The target is a DUF1697 domain-containing protein from Lactococcus fujiensis.

Target sequence: MGGLKLTQKDLTHLIESCGFQKIKVFLNSGNIQFQTDLSKDKIKELLDLILPVPYFLMTYAELFRVFEQRPKISANNCHLYIFIAQSSFSQTAMREFVQVKPAENEKALIISDIFFWQVPIGQTLKTNFGKILSKRQFREQFTSRNINTIERIIKYNQD

Starting antibody Fv, with VH and VL each numbered sequentially: VH: QVQLVESGGGVVQPGRSLRLSCASSGFTYDYDDAHWVRQPPGKGLEWVAFIRYDGSRKYYSDSVKGRFTISRDNSKNTVYLQMNSLRAEDTALYYCARLEMSLEELRLDYYWGQGTLVTVSS VL: EIVLTQSPSSLSASVQDRVTITCRASQVINMKLAWFQQKPGKAPKLLIYAASLLLSGVPSRFRGSGSGTDFTLTISSLQPEDFATYYCQQTSTDGSTFGGGTKVDIK

Here is the predicted structure of the unmutated complex.
């Protein structure tokens, strides 16, 4: 009874229903961008009413700052992931990383309290650390994005 | 298939308490927001309470604040309404309504139970 | 608490008529408005979410519009199965409210 299949236009409209403006949905990435004069706390109040799912909220300035702090990839066949979470999570993630045997070219770094993870392409869910991240107890504590996805969002905004 | 079953209704005297349950099965996701909505016999719909999927937000209508408490036990896929200090005006058919959304699958689903009747009379 | 005023409270119409129901909010709610249909003895059915998003399986003759405080549900060509009571609902950080309902009867 009563399902709704959402188009990109429908998702834009749904977020707009909270009074936000200039909505951009980055399809297949789980990222949505919008503008508002409201505080972060007020934004969360509004989104908590319409989004029955976990989400993470960042300003563009915060996103740009973490992008600028990204480490240089030391191997060409790797992904670099940025983790968005509370600061205590970065230390927890690093603790878990150092306790397992990493794959070749798999690395983890904390820069300015931001956890970065380099992992060989195709190995994201197959490394010892990748398997830990997929456990239920961890996956709600963070969200992560490939650096290329972040770069795409930043490039869109520099038009 | 999604099923919502309300239970716990009955006939009680004013001032007594009841606890309603809304048990669910068949949801494809772990996340849904829930509402209680009541309908007095022969009258319109009246919203009662809301709870977010993780319990982090709860809201109540002015008519029930301080007397009713919404809660959930996600391990049992069940939402509850504790109704204390019941009054004659609380007499209604109580519906459970639940909203499930997936941004990854681009889907929104809204489900209602068939209701459980609460009658408050001397 | 945000009050939703529906009008008319009832109307009589014939099959094929265009029917318009209004819902006015006591303060700005942007587009956080839903429309429900309820037939006697049945649970309500969601038709429209966020003022204008038509649910899958709801006939295209139903249309929602409006923003801010003034909202409209339109049935462009009334069918026999559309005789029912219709409700608007808003949800905000002050809680949620329903309108008083509009009963659509056969003429």
């Amino acid at each position: 009874m009563g399902g709704l299949k959402l188009t990109q236009k429908d998702l834009t409209h749904l977020i707009e229903s909270c009074g936000f403006q200039k909505i951009k949905v980055f399809l297949n990435s789980g990222n949505i961008q919008f503008q508002t004069d409201l505080s972060k706390d007020k934004i969360k109040e509004l989104l908590d009413l319409i989004l029955p799912v976990p989400y993470f909220l960042m300003t563009y300035a915060e996103l740009f700052r973490v992008f600028e702090q990204r480490p240089k990839i030391s191997a060409n066949n790797c992904h670099l992931y940025i983790f968005i979470a509370q600061s205590s999570f970065s230390q927890t993630a690093m603790r878990e990383f150092v306790q397992v045997k990493p794959a070749e070219n798999e690395k983890a770094l904390i820069i300015s309290d931001i956890f970065f993870w380099q992992v060989p392409i195709g190995q994201t869910l197959k490394t010892n650390f990748g398997k830990i991240l997929s456990k239920r107890q961890f996956r709600e504590q963070f969200t992560s994005r490939n650096i290329n996805t972040i770069e795409r969002i930043i490039k869109y905004n520099q038009d | 298939q999604v099923q919502l079953v309300e239970s716990g209704g009955g006939v009680v005297q004013p001032g007594r308490s009841l606890r309603l349950s809304c048990a669910s099965s068949g949801f494809t996701y772990d996340y849904d927001d829930a509402h209680w909505v009541r309908q007095p016999p022969g009258k319109g719909l009246e919203w009662v309470a809301f709870i977010r999927y993780d319990g982090s937000r709860k809201y109540y209508s002015d008519s029930v604040k301080g007397r009713f408490t919404i809660s959930r036990d996600n391990s049992k896929n069940t939402v509850y309404l504790q109704m204390n200090s019941l009054r004659a005006e609380d007499t209604a058919l109580y519906y459970c309504a639940r909203l499930e959304m997936s941004l990854e699958e681009l889907r929104l689903d809204y489900y209602w139970g068939q209701g459980t009747l609460v009658t408050v009379s001397s | 608490e945000i009050v939703l005023t529906q009008s008319p409270s009832s109307l009589s119409a014939s099959v094929q008529d265009r029917v318009t129901i209004t819902c006015r909010a006591s303060q700005v709610i942007n587009m956080k408005l839903a429309w429900f249909q309820q037939k006697p003895g049945k649970a309500p059915k969601l038709l429209i979410y966020a003022a204008s998003l038509l649910l899958s399986g709801v006939p295209s003759r139903f249309r929602g519009s409006g923003s801010g405080t003034d909202f409209t549900l339109t049935i462009s060509s009334l069918q026999p199965e559309d005789f029912a009571t219709y409700y608007c609902q808003q949800t905000s950080t002050d809680g949620s409210t329903f309108g008083g309902g509009t009963k659509v009867d056969i003429k």

Everything said here about binding comes from computed structures, not from measurements.

The first variant combines VH R52K and VL L53E. VH Arg52, in CDR-H2, forms a salt bridge with the target's Asp48 and hydrogen-bonds to the backbone of Asp48, Leu51 and Val53. VL Leu53, in CDR-L2, rests against the target's Leu4, Asp10 and His13. The modelled interaction gets much weaker, and no reliable pose emerges. Lysine may be unable to reproduce arginine's fan of hydrogen bonds, and glutamate may be repelled by Asp10.

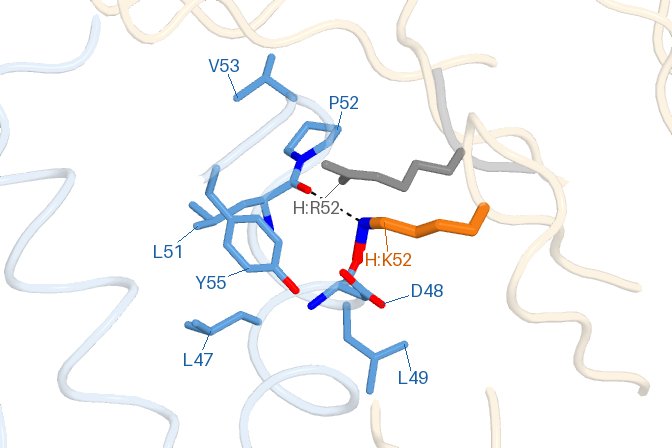
VH R52K near target Asp48, Leu51 and Val53, with the old side chain gray, the new one orange and target residues blue. Here and below, any dashes link polar atoms that lie close in one sampled model; the discussion ignores those that don't recur across predictions.

VH Y53T replaces a CDR-H2 ring that lies across the target's Pro52, Val53 and Pro54. This variant underperforms badly in silico, and its placement is uncertain. Prolines pair well with aromatic faces, and threonine is probably too small to cover them.

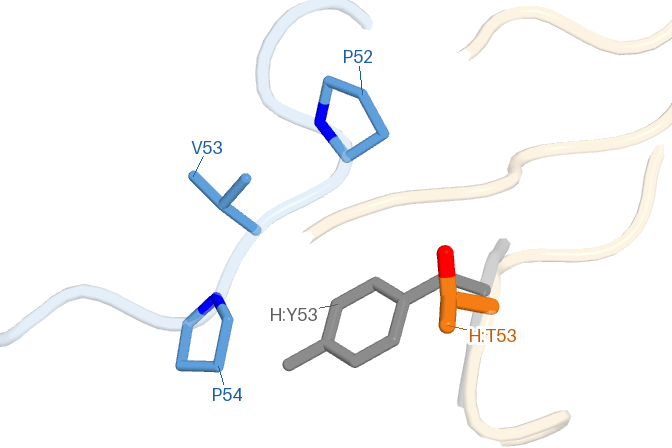
VH Y53T, laid onto the parent's pose, beside target Pro52, Val53 and Pro54.

VH R52S changes only the arginine that holds the target's Asp48 and nearby backbone. It is predicted to be very harmful, again without a dependable pose. Serine has neither the charge nor the reach that this pose seems to need.

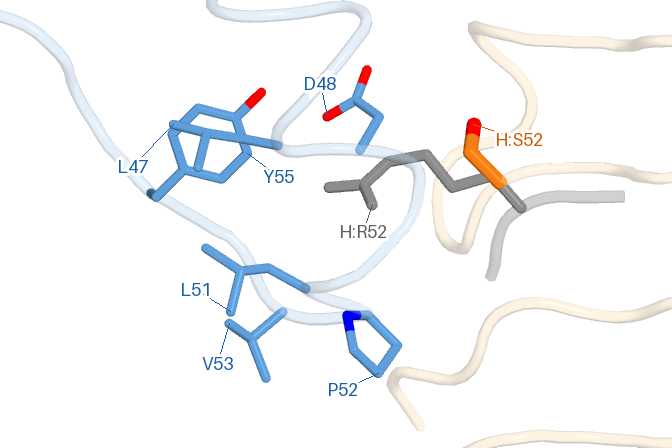
VH R52S with target Asp48, Leu51 and Val53.

In CDR-H3, VH L106I alters a residue that pairs backbone to backbone with the target's Leu6 while its side chain meets Leu6 and Leu11. The variant is inferior by the score. The model cannot place it with confidence, but branching next to the backbone may spoil a fit that depends on leucine's shape.

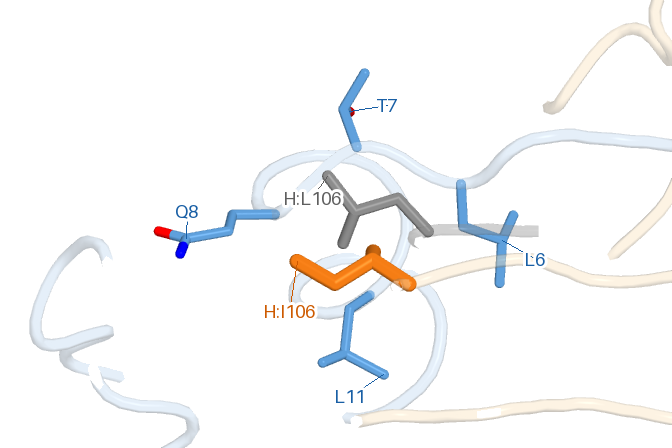
VH L106I with target Leu6 and Leu11.

Next come VH M101I and VL M31K. VH Met101 touches the target's Leu51 and Pro52, while VL Met31 lies along the helix bearing His13, Glu16 and Ser17. The pair is predicted to bind more weakly. With no trustworthy pose, neither mutation can be singled out.

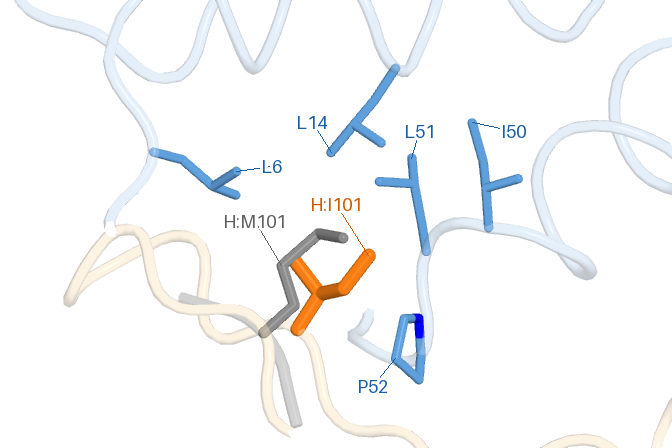
VH M101I near target Ile50, Leu51 and Pro52.

VL M31S and K32R change that same CDR-L1 methionine and its neighbor, a lysine touching the target's Ser17. The modelled interaction gets stronger, and this variant becomes the parent sequence. VL Ser31 contacts only Ser17, while Arg32 hydrogen-bonds to the Ser17 backbone and reaches Ile50. VL Asn30 also gains contact with Ser17. Arginine plausibly anchors the end of the helix, though the smaller serine may contribute too.

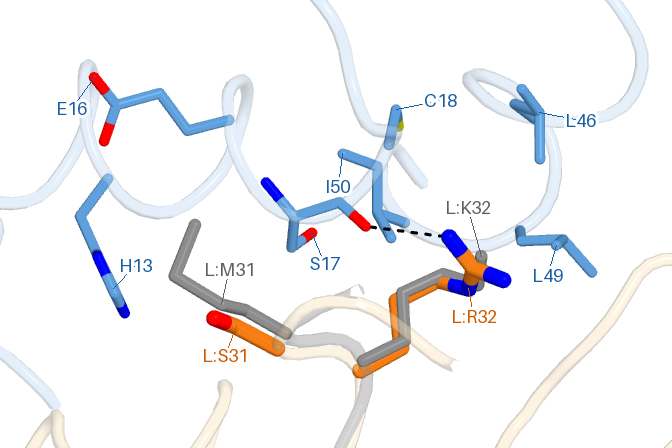
VL M31S and K32R with target His13, Glu16, Ser17 and Ile50.

VH D30T and Y59F follow. In the current parent, VH Asp30 has no consistent target contact and Tyr59 only grazes the target's Leu49. The mutations are predicted to be harmless but bring no clear gain, so the parent stays. Thr30 and Phe59 are just as uninvolved, which likely explains the tie.

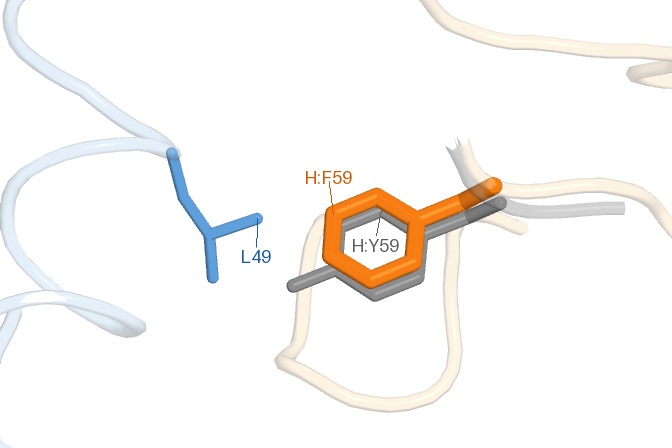
VH Y59F beside target Leu49.

VH L108N is paired with VL T93I. VH Leu108 makes a backbone hydrogen bond with the target's Leu4, and VL Thr93, in CDR-L3, hydrogen-bonds to Lys42 and touches Glu45. The variant outperforms its parent in silico, and both mutations are carried forward. VH Asn108 keeps the backbone pairing and adds hydrogen bonds to the main chain of Leu4 and Pro52. VL Ile93 nestles against Leu38 and Lys42. An amide suits exposed backbone, and isoleucine suits leucine and the hydrocarbon stem of lysine, so either could help. The pose also shifts, bringing VH Tyr29 against the target's Glu140.

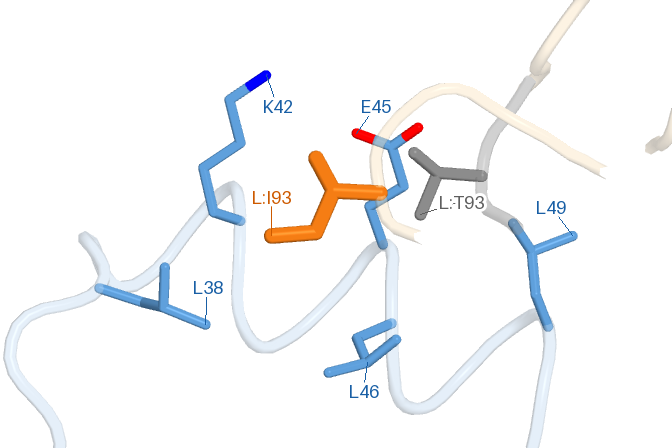
VL T93I with target Leu38, Lys42 and Glu45.

VL L53R revisits the leucine that now touches the target's Asp10 and His13. The result is far inferior by the score. Arg53 does form a salt bridge with Asp10 and stays against His13, but VH Tyr29, Tyr31 and Ser102 lose interactions with the target's Glu140. The bulkier, charged side chain may nudge the binder out of position, at a cost the salt bridge cannot repay.

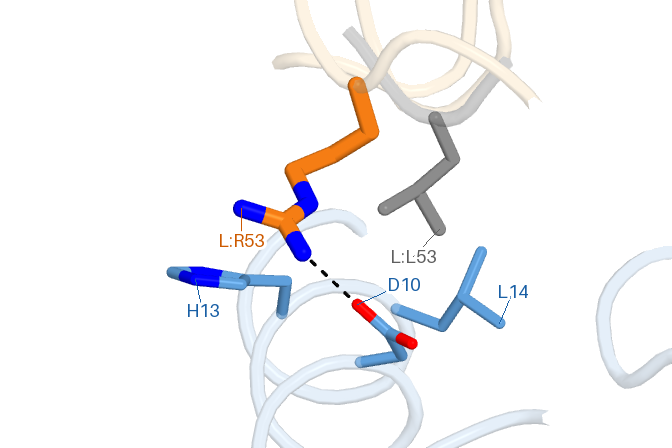
VL L53R with target Asp10, His13 and Leu14.

VH E104Q removes a charge from CDR-H3. VH Glu104 forms a salt bridge with the target's Arg139, but also sits close to the like-charged Glu140, to which its backbone hydrogen-bonds. The mutation is predicted to be helpful and joins the parent sequence. Gln104 keeps that backbone bond, lies against both residues and hydrogen-bonds to the main chain of Arg139 and Phe142. Removing the repulsion and adding a hydrogen-bond donor apparently outweigh the lost salt bridge.

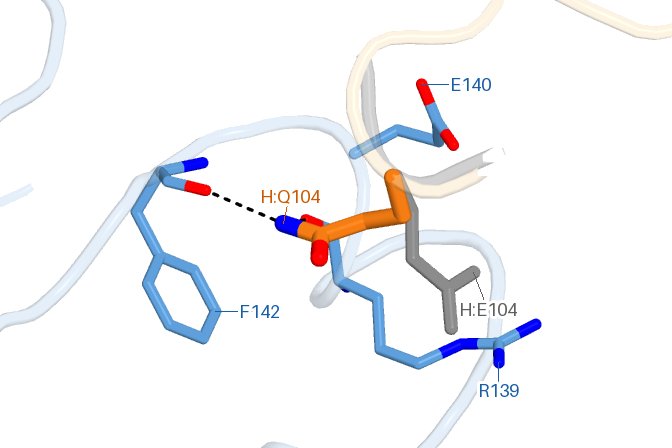
VH E104Q with target Arg139, Glu140 and Phe142.

The next variant carries VH L106F and VL I93V. VH Leu106 still pairs with the target's Leu6 backbone and now touches Val53, while VL Ile93 contacts Leu38, Lys42 and Leu46. Predicted binding is weaker. Phe106 retains the backbone bond but trades Val53 for Leu11, and Val93 keeps the same partners with a smaller side chain. Position 106 may again prefer leucine's shape, although valine could share the blame.

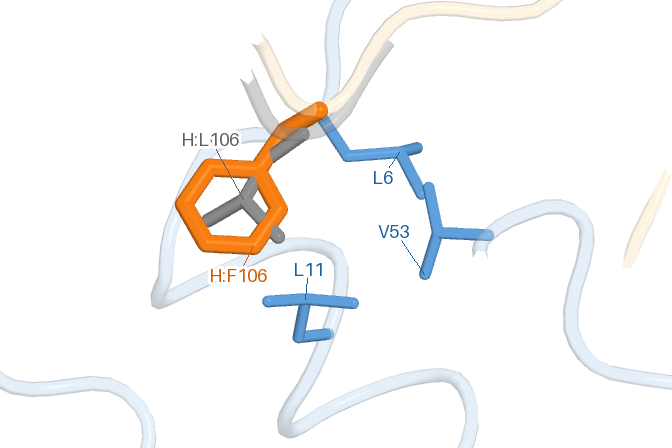
VH L106F with target Leu6, Leu11 and Val53.

VH Y31K and R52H are tested together. VH Tyr31, in CDR-H1, touches the target's Pro54 and Glu140 and hydrogen-bonds to the Glu140 backbone. VH Arg52 by now makes only its salt bridge with Asp48. The modelled interaction is about unchanged, and the parent is kept. Lys31 preserves the Pro54 contact and the backbone bond and adds a hydrogen bond to Gln86, while His52 merely brushes Asp48. A gain may offset a loss, or arginine may matter less in the shifted pose.

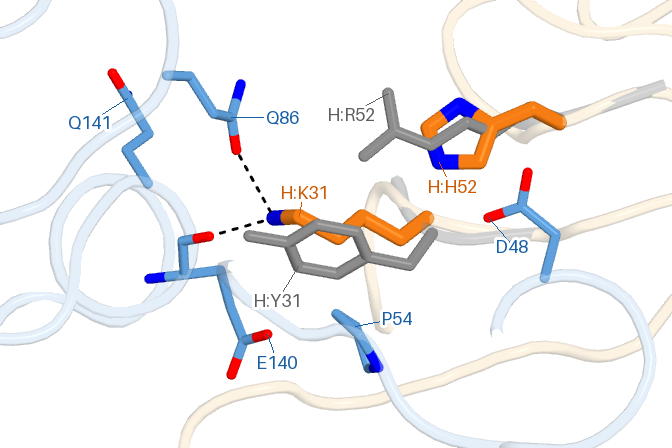
VH Y31K and R52H with target Asp48, Pro54, Gln86 and Glu140.

VH R52H appears again, now with VH E105D, at a glutamate whose backbone hydrogen-bonds to the target's Lys5. This combination underperforms in silico. Asp105 keeps that bond, but His52 again gives up the Asp48 salt bridge, and VH Arg107 ends up near the like-charged Lys5. Either change could be costly, and Lys31 is not there to offer any compensation.

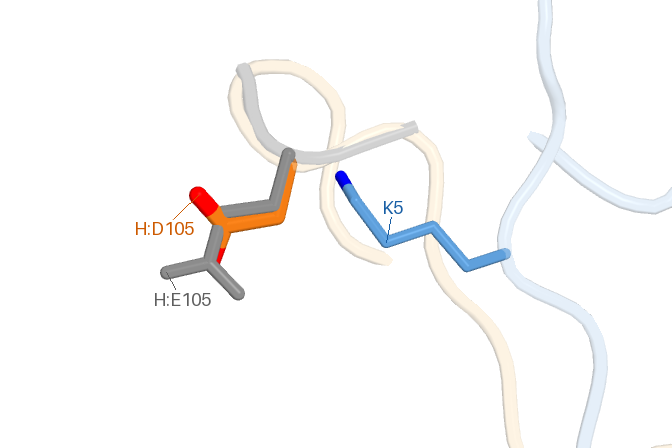
VH E105D beside target Lys5.

VH Y59W comes with VH Y111F. VH Tyr59 now lies against the target's Glu45, Asp48 and Leu49 and hydrogen-bonds to Asp48, whereas VH Tyr111 has no lasting contact. The variant is predicted to bind much more weakly. Trp59 touches only Leu49, Phe111 stays uninvolved, and the pose shifts, taking VH Tyr29 and Tyr31 out of some interactions with Glu140. Phenylalanine was tolerated at position 59 when it was peripheral, but the site now seems to favor tyrosine's size and hydroxyl. An indirect effect of Phe111 remains possible.

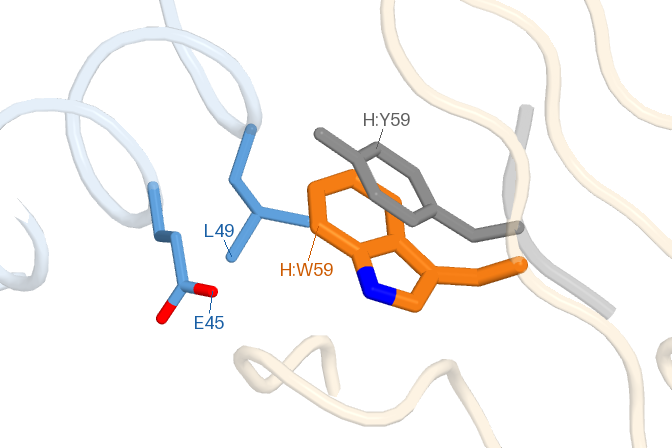
VH Y59W, with the old binder laid onto the new pose, beside target Glu45 and Leu49.

VH Y29S and L99W replace a tyrosine resting on the target's Glu140 and a leucine touching Pro52. The modelled interaction gets far weaker. Ser29 makes no stable contact, and although Trp99 reaches both Ile50 and Pro52, the pose moves and VH Phe50 loses Asp48 and Leu49. The large indole may wedge the binder aside while serine loosens its hold on Glu140.

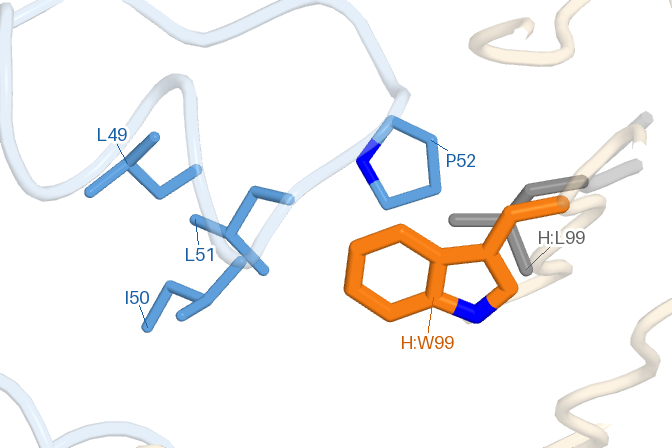
VH L99W, with the old binder laid onto the new pose, near target Ile50 and Pro52.

The best design overall carries VH E104Q and L108N with VL M31S, K32R and T93I. It is far superior to the start by the score, and its predicted interface is moderately confident.

Final sequence: VH: QVQLVESGGGVVQPGRSLRLSCASSGFTYDYDDAHWVRQPPGKGLEWVAFIRYDGSRKYYSDSVKGRFTISRDNSKNTVYLQMNSLRAEDTALYYCARLEMSLQELRNDYYWGQGTLVTVSS VL: EIVLTQSPSSLSASVQDRVTITCRASQVINSRLAWFQQKPGKAPKLLIYAASLLLSGVPSRFRGSGSGTDFTLTISSLQPEDFATYYCQQTSIDGSTFGGGTKVDIK

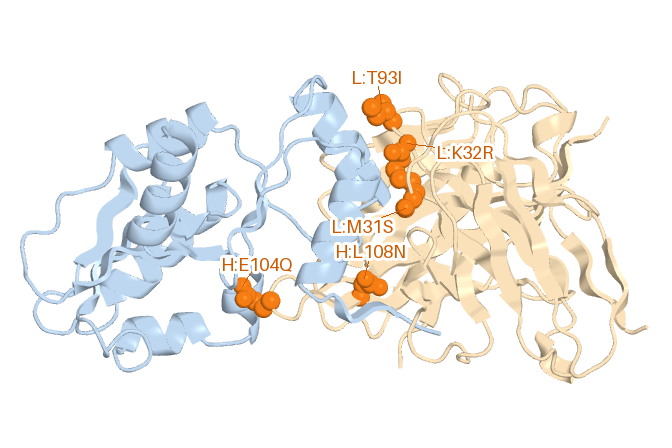
The final complex, with the target pale blue, the binder pale orange and side chains that differ from the start as orange spheres.

For this target, the predictions favor a CDR-H3 that pairs with the backbone around Leu4 and Leu6, with leucine at VH 106. They favor neutral amides at VH 104 and 108, where main-chain partners are within reach. Around the target's Asp48, Leu49 and Pro52, arginine at VH 52, tyrosine at VH 53 and 59, and leucine at VH 99 are the safest choices. In VL, the best model has arginine at 32 holding the Ser17 backbone, isoleucine at 93 against Leu38 and Leu46, and leucine at 53 on the His13 helix.

The predictions argue against a charge at VL 53, an acid beside the target's Glu140, and probably tryptophan at VH 59 or 99. Contacts with Glu140 look worth protecting, since several of the largest predicted setbacks come with their loss.